# A nanobody against a helical protein from Bacillota

A lone tyrosine, set in a loop between helices, was the only aromatic residue at a site otherwise made of aliphatic, polar and charged side chains. It belonged to the target, a homeodomain phBC6A51-type domain-containing protein from Bacillota.

Target sequence: MTRNNKELIALNLLTYPTSKEAAEKSGVSITTIYRLKKDKDFQEILQKVKNSIFQETMQKAQGYCLESLEVLREVAKDKSATDSSRVSAARAILELGIALYENENIIRRLDEMERRLTGD

Starting nanobody sequence: QVQLQESGGGLVQAGGSLRLSCAVSGITFSDATLYWYRQAPGKQRELVAIITKQGYTAYADSAKGRFTISRDNTKNTVYLQMDNLKPEDTAVYYCNAHVAGVDYWGQGTQVTVSS

Predicted starting complex, target first:
Amino acid sequence: MTRNNKELIALNLLTYPTSKEAAEKSGVSITTIYRLKKDKDFQEILQKVKNSIFQETMQKAQGYCLESLEVLREVAKDKSATDSSRVSAARAILELGIALYENENIIRRLDEMERRLTGD
Amino acid sequence: QVQLQESGGGLVQAGGSLRLSCAVSGITFSDATLYWYRQAPGKQRELVAIITKQGYTAYADSAKGRFTISRDNTKNTVYLQMDNLKPEDTAVYYCNAHVAGVDYWGQGTQVTVSS
Repeated sequence: MTRNNKELIALNLLTYPTSKEAAEKSGVSITTIYRLKKDKDFQEILQKVKNSIFQETMQKAQGYCLESLEVLREVAKDKSATDSSRVSAARAILELGIALYENENIIRRLDEMERRLTGD
Repeated sequence: QVQLQESGGGLVQAGGSLRLSCAVSGITFSDATLYWYRQAPGKQRELVAIITKQGYTAYADSAKGRFTISRDNTKNTVYLQMDNLKPEDTAVYYCNAHVAGVDYWGQGTQVTVSS
């Protein structure tokens, strides 16, 4: 079985909740699926596919976060929105800002520790 | 109400190119995993290419390096760019969308590659 066909099978295994469905979509037997799940080369391919999907998901999540922030800002500034929805939007923006500030502080502390450990 | 409509098939000389399209309606396209399958006369339908909702792609050996799957979520359309076509690529090409645990199929478009 070729590497490209193993990649197709791996993707279907990650997409479908059961091995039977993945086998049907891939055009292989369920016995082939069970054998591949024990194969070290296939396990590496499966992990690479998982990592690639995660990277694509993270890129989309970054875009959704920016879009979500813009929606919150629009609601907070909309004088025709309810007082409660405007307050909720403003609080969400403030909570994000505080969280980002705290994370920068933590990251700066870790960077200082790394400098002390590696290059005094 | 769910409709998948393939287009762009036809007759092309070996070495040529075609771009297949599949317009999808009645589902949340951005949540779908999209597939291209093909079925040559007298053969079982085979998987050609996948594109996930995250944009990850994979190809069968017969397609790798010659075919490119892509999607446009603003047009609810999945594409298959087929380059350097060979007579062996002659088949009915089907799009398939998997969303919310359900598979939806198009009616297929004929691709014929003459030598």

Structures and outcomes alike were computed rather than measured, with each substitution judged by how a structure prediction model rated the interface. Each mutant was made from the best design so far, the running best, and compared with it. Residues are numbered sequentially along each chain, without an antibody numbering scheme, and all substitutions were in the nanobody. The model could not place the starting design on the target with confidence.

## Aromatic and charged positions across the CDRs

The model predicted that p.Tyr35Phe, in CDR1, weakened the interface with the target. The substitution removed a hydroxyl and kept the ring. Neither design had a dependable placement, so contacts could not explain the result, and the starting design remained the running best.

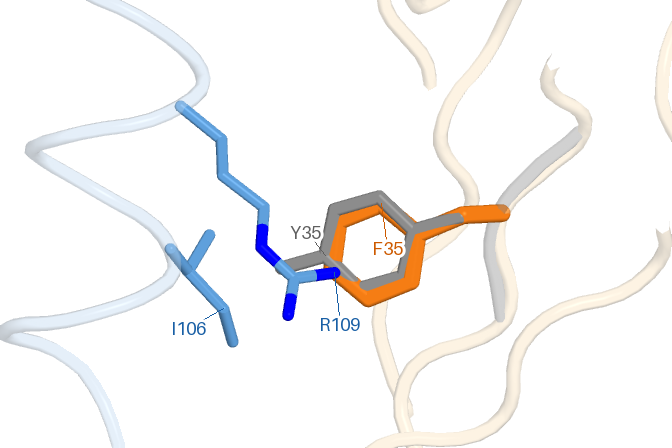
The p.Tyr35Phe substitution near target Ile106 and Arg109, with the old binder laid onto the new pose, the old side chain gray, the new one orange and target residues blue. Throughout, dashed lines are the polar contacts of just the one model drawn; only those that persist from model to model count as bonds in the text.

The p.Tyr56Phe mutant, altered in CDR2, was set against the running best, and its predicted binding was superior. A defined complex now emerged, in which Phe56 lay against target Leu11, Ser52, Ile53 and Glu56. A ring without a hydroxyl plausibly suited the leucine and isoleucine, since burying an unpaired polar group is costly, although there were no reliable tyrosine contacts for comparison. This mutant became the running best.

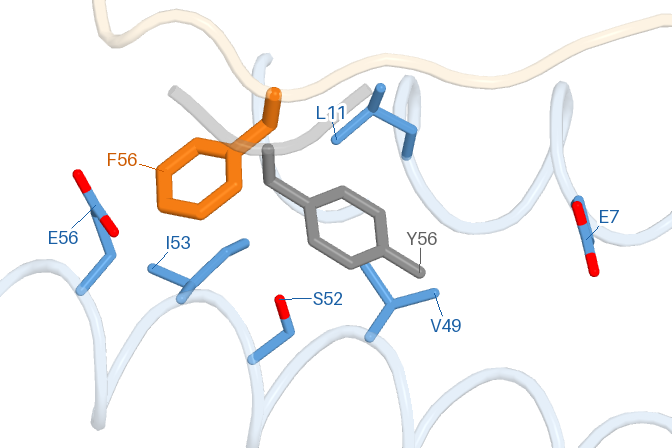
The p.Tyr56Phe substitution with target Glu7, Leu11, Val49, Ser52, Ile53 and Glu56.

The p.Asp103Trp mutant, altered in CDR3, was expected to bind the target far worse. Asp103 had formed a salt bridge with target Lys25, whereas with tryptophan the nanobody could no longer be placed reliably. Trading a carboxylate for a large neutral ring probably left the lysine short of a charge partner. The aspartate stayed.

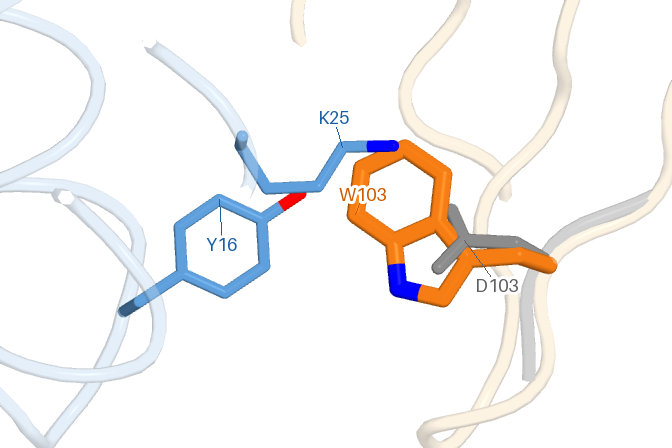
The p.Asp103Trp mutant laid onto the earlier design's pose, with target Tyr16 and Lys25.

According to the model, p.Tyr35Asn left the interface about as strong as before. Tyr35 had hydrogen-bonded to target Asn12 and Tyr16 and rested against Tyr16 and Lys25, while the shorter asparagine only grazed Tyr16. Elsewhere, nanobody Ile50 lost touch with target Leu8 and Leu11, and nanobody Asn96 lost its hydrogen bond to Lys25. In exchange, nanobody Thr52 met target Thr15, and nanobody His98 settled against Lys25 and hydrogen-bonded to it. These gains may have offset the losses. The running best kept Tyr35.

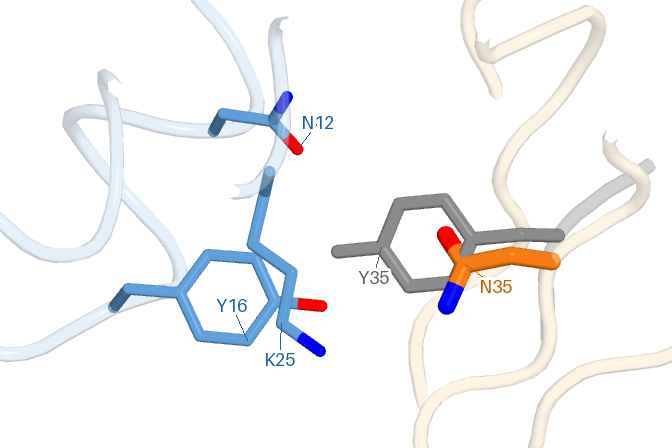
The p.Tyr35Asn substitution with target Asn12, Tyr16 and Lys25.

## CDR2 and the target's leucines

In comparison with the running best, the computed binding of p.Phe56Pro was inferior. The phenyl ring had covered target Leu11, Ser52, Ile53 and Glu56, and with proline the arrangement of the complex became uncertain. Proline has little reach and restricts the backbone, and either property could have hurt. Phe56 was retained.

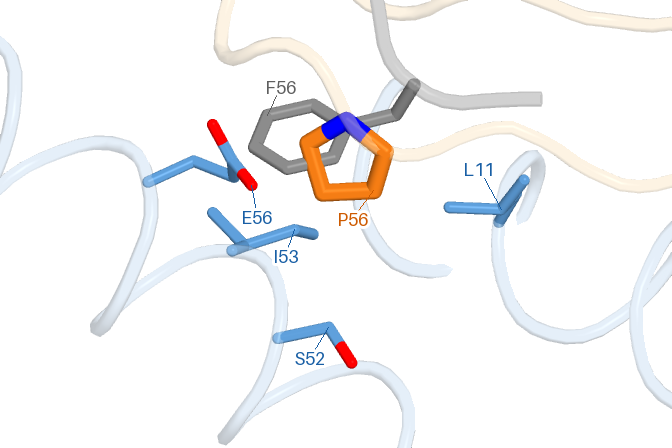
The p.Phe56Pro substitution with target Leu11, Ser52, Ile53 and Glu56.

The p.Thr52Trp mutant was predicted to bind far worse and was set aside. The small threonine had sat against target Leu11, but the tryptophan gave no trustworthy complex. Although a leucine is a suitable neighbour for an indole, there was probably too little room for one here.

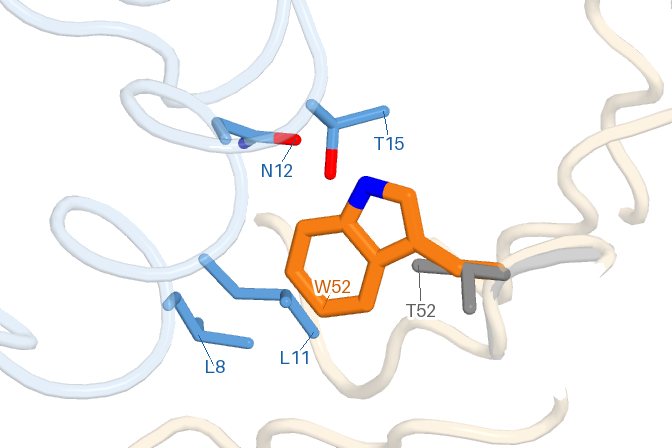
The p.Thr52Trp mutant laid onto the earlier design's pose, with target Leu8, Leu11, Asn12 and Thr15.

The model indicated that p.Thr57Trp left the interface essentially intact. Threonine and tryptophan alike made only glancing contact with target Leu11. The side chain presumably pointed mostly away from the target, so that extra bulk was tolerated without being useful. The running best was unchanged.

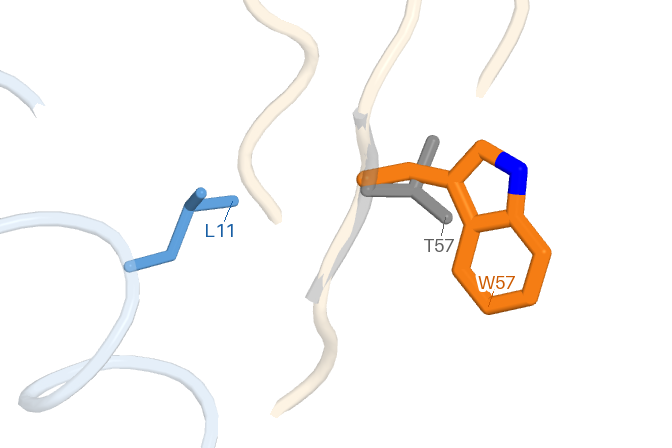
The p.Thr57Trp substitution with target Leu11.

When p.Phe56Leu was set against the running best, its predicted binding proved inferior. Leucine preserved the nonpolar character of the position, yet the well-defined fit against target Leu11, Ser52, Ile53 and Glu56 gave way to an uncertain placement. Hydrophobicity alone seemed insufficient, which suggested that the breadth and flatness of the ring mattered. Phenylalanine stayed.

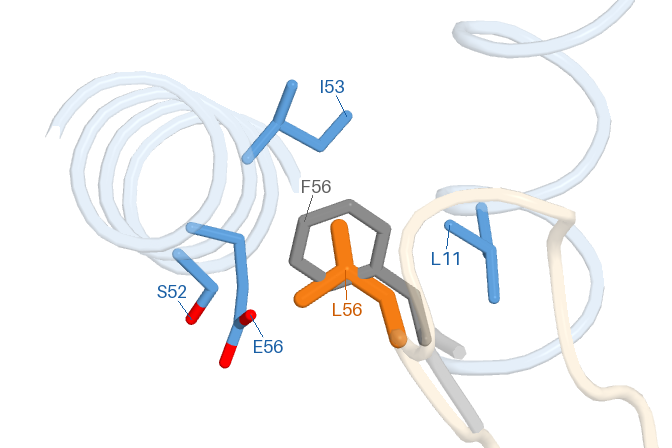
The p.Phe56Leu substitution with target Leu11, Ser52, Ile53 and Glu56.

The p.Tyr59Trp mutant bound far worse in the model and was not kept. Tyr59 had merely brushed target Leu8, yet with tryptophan the nanobody had no clear position. So faint a contact did not explain so large a loss, and the bigger ring may instead have disturbed the nanobody's own structure around CDR2.

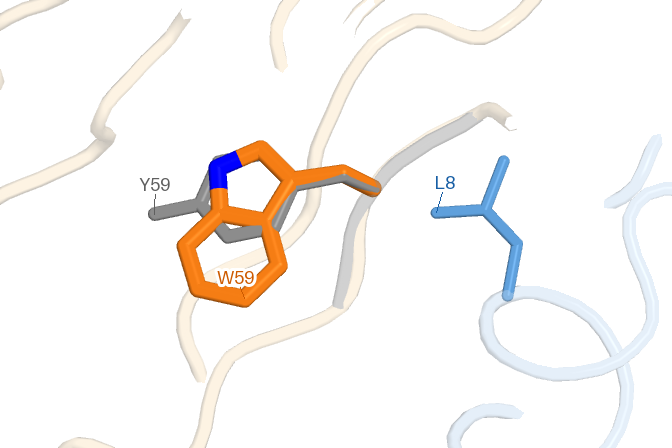
The p.Tyr59Trp mutant laid onto the earlier design's pose, with target Leu8.

The model predicted that p.Ile50Phe greatly weakened the interface. Ile50 had nestled against target Leu8 and Leu11, while the phenylalanine mutant could not be positioned with any assurance. Both side chains are nonpolar, so shape was the likelier cause, with a broad, rigid ring fitting poorly beside the leucines. The mutant was dropped.

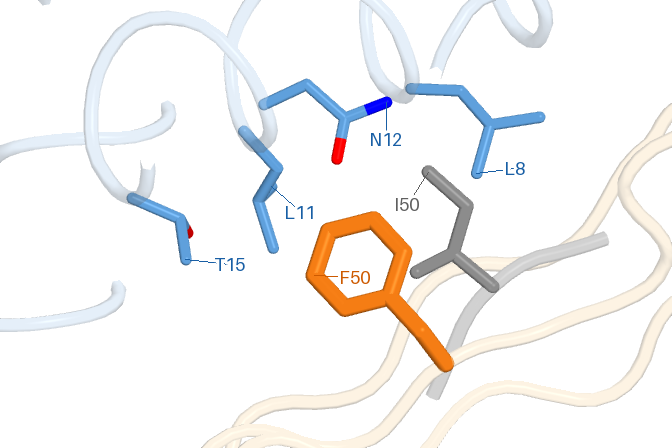
The p.Ile50Phe substitution with target Leu8, Leu11, Asn12 and Thr15.

## Around the target's Tyr16

Relative to the running best, the modelled binding of p.His98Phe, in CDR3, was far inferior. His98 had leaned on target Tyr16, and phenylalanine left the complex undefined. A phenyl ring might seem a natural partner for a tyrosine, but target Glu21 and Lys25 lay nearby, and a wholly nonpolar side chain probably suited those charges badly. Histidine stayed.

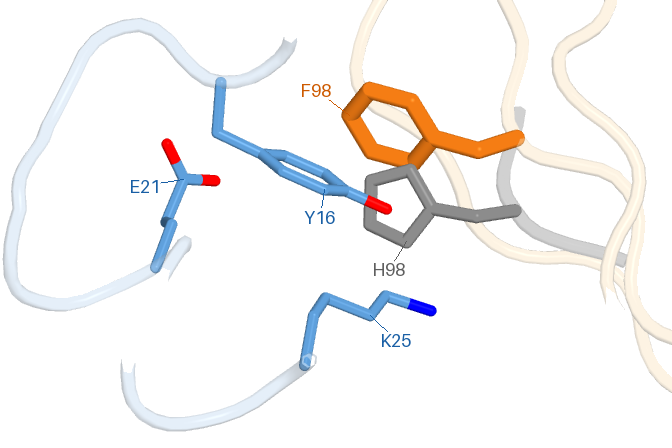
The p.His98Phe substitution with target Tyr16, Glu21 and Lys25.

The p.His98Ser mutant was expected to bind worse and was also passed over. In place of the histidine's contact with target Tyr16, it gave no reliable arrangement. Serine is polar but was probably too short, suggesting that the position needed reach as well as polarity.

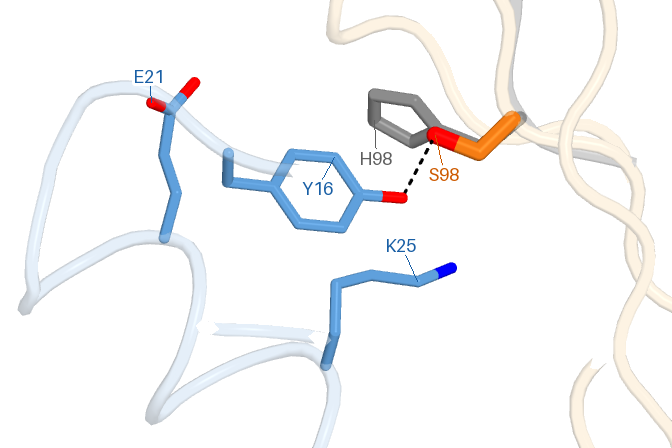
The p.His98Ser substitution with target Tyr16, Glu21 and Lys25.

By the model's account, p.Tyr35Arg weakened the interface. Tyrosine's hydrogen bonds to target Asn12 and Tyr16, and its contact with Lys25, gave way to an unsettled complex. Since neutral asparagine had been tolerated, loss of the ring was unlikely to be the whole cause, and a long, positive side chain near Lys25 may have been the difficulty. Tyr35 was kept.

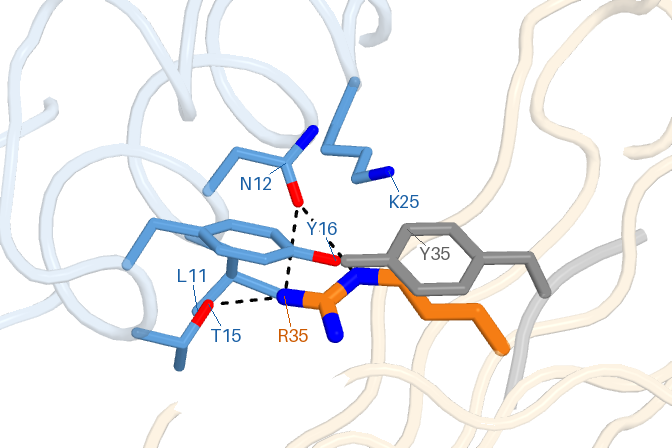
The p.Tyr35Arg substitution with target Leu11, Asn12, Thr15, Tyr16 and Lys25.

## The leucine patch and the charged edge

The p.Ile50Met mutant was set against the running best, and its predicted binding was far superior. Methionine preserved the isoleucine's contacts with target Leu8 and Leu11 and extended to target Asn12. Its unbranched, flexible chain could plausibly follow the helix surface further than branched isoleucine, without the rigid bulk of phenylalanine. The mutant, carrying Met50 and Phe56, became the running best.

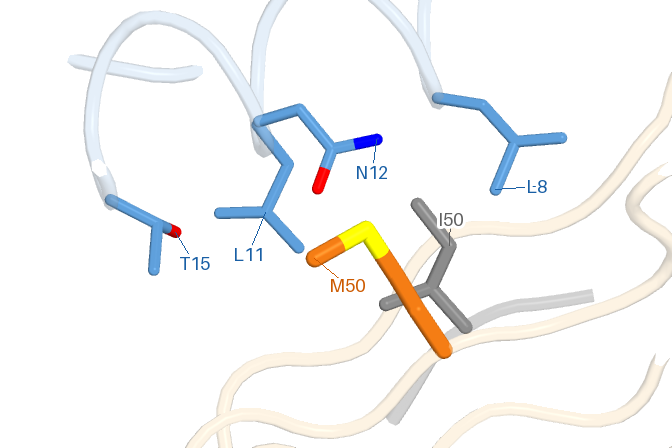
The p.Ile50Met substitution with target Leu8, Leu11, Asn12 and Thr15.

Made on this new background, the p.Asp103Trp mutant was predicted to bind far worse. Asp103 had both touched target Lys25 and formed a salt bridge with it, and tryptophan again left the placement in doubt. The better fit at position 50 apparently could not make up for the missing carboxylate or the added bulk. Asp103 remained.

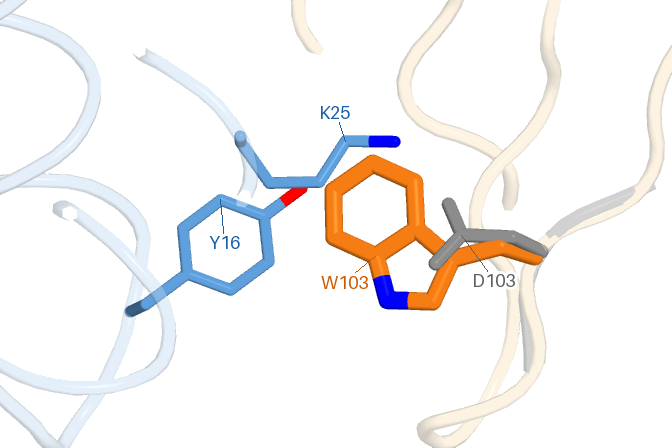
The p.Asp103Trp mutant laid onto the earlier design's pose, beside target Tyr16 and Lys25.

The model predicted that p.His98Arg strengthened the interface. Like histidine, arginine lay against target Tyr16, but it also ran alongside target Lys25 and formed salt bridges with target Glu21 and Glu24. Its positive charge came close to that of Lys25, a penalty the glutamates seemed to outweigh. Arginine combined the polarity that phenylalanine lacked with the reach that serine lacked, and it was carried into the running best.

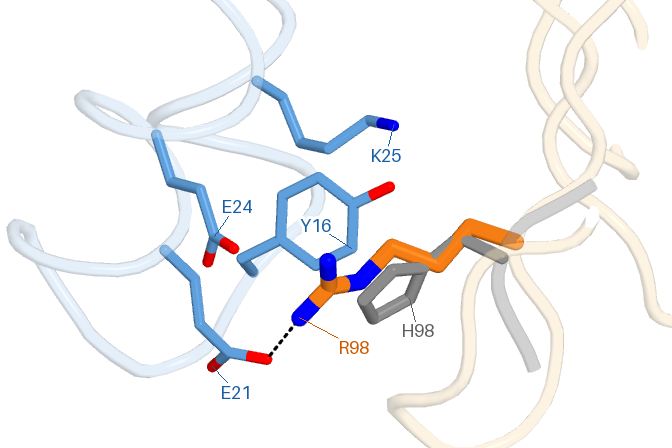
The p.His98Arg substitution with target Tyr16, Glu21, Glu24 and Lys25.

Judged against that design, the computed binding of p.Phe56Gly was inferior. Phe56 had been resting on target Leu11, Ile53 and Glu56, whereas glycine scarcely met Leu11 and Glu56 and lost Ile53. The complex remained defined, perhaps held by Met50 and Arg98, but removing the ring probably left nonpolar target surface uncovered. Phe56 was retained.

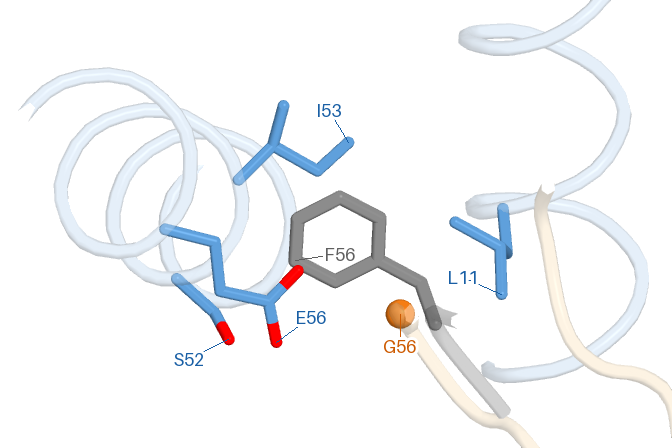
The p.Phe56Gly substitution with target Leu11, Ser52, Ile53 and Glu56.

## The interface as a whole

The best design overall was p.Ile50Met/p.Tyr56Phe/p.His98Arg. It was predicted to bind far better than the starting nanobody, although the model was only moderately confident of its interface.

Final nanobody sequence: QVQLQESGGGLVQAGGSLRLSCAVSGITFSDATLYWYRQAPGKQRELVAMITKQGFTAYADSAKGRFTISRDNTKNTVYLQMDNLKPEDTAVYYCNARVAGVDYWGQGTQVTVSS

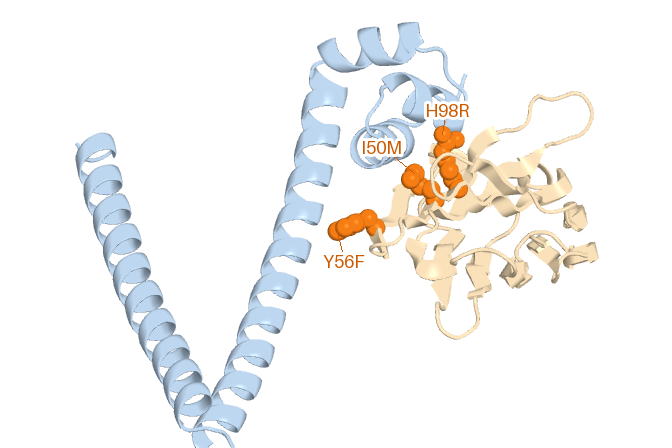
The whole final complex, with the target pale blue, the nanobody pale orange and the side chains that differ from the start shown as orange spheres.

The predictions favored a closely fitted nonpolar surface over target Leu8, Leu11 and Ile53. On the nanobody, this meant a flexible methionine at position 50 and a phenyl ring at 56, with a small threonine at 52. Nanobody Leu47 and Ala58 added to this surface, and its framework Asp61 and Lys64 paired with target Asn5 and Glu7, respectively, but none of these positions was varied.

Around target Tyr16 and Lys25, the predictions favored polar side chains and complementary charges: a long, positive arginine at nanobody position 98 for target Glu21 and Glu24, and aspartate at 103 for Lys25. Nanobody Asn96 hydrogen-bonded to that lysine, and Tyr37 to its backbone. Position 35 accepted a neutral residue able to form hydrogen bonds, either tyrosine or asparagine.

The predictions disfavored phenylalanine at nanobody positions 35, 50 and 98, tryptophan at 52, 59 and 103, arginine at 35, serine at 98, and tyrosine, leucine, proline or glycine at 56. Added aromatic bulk was tolerated only at the peripheral position 57, where it brought no predicted gain.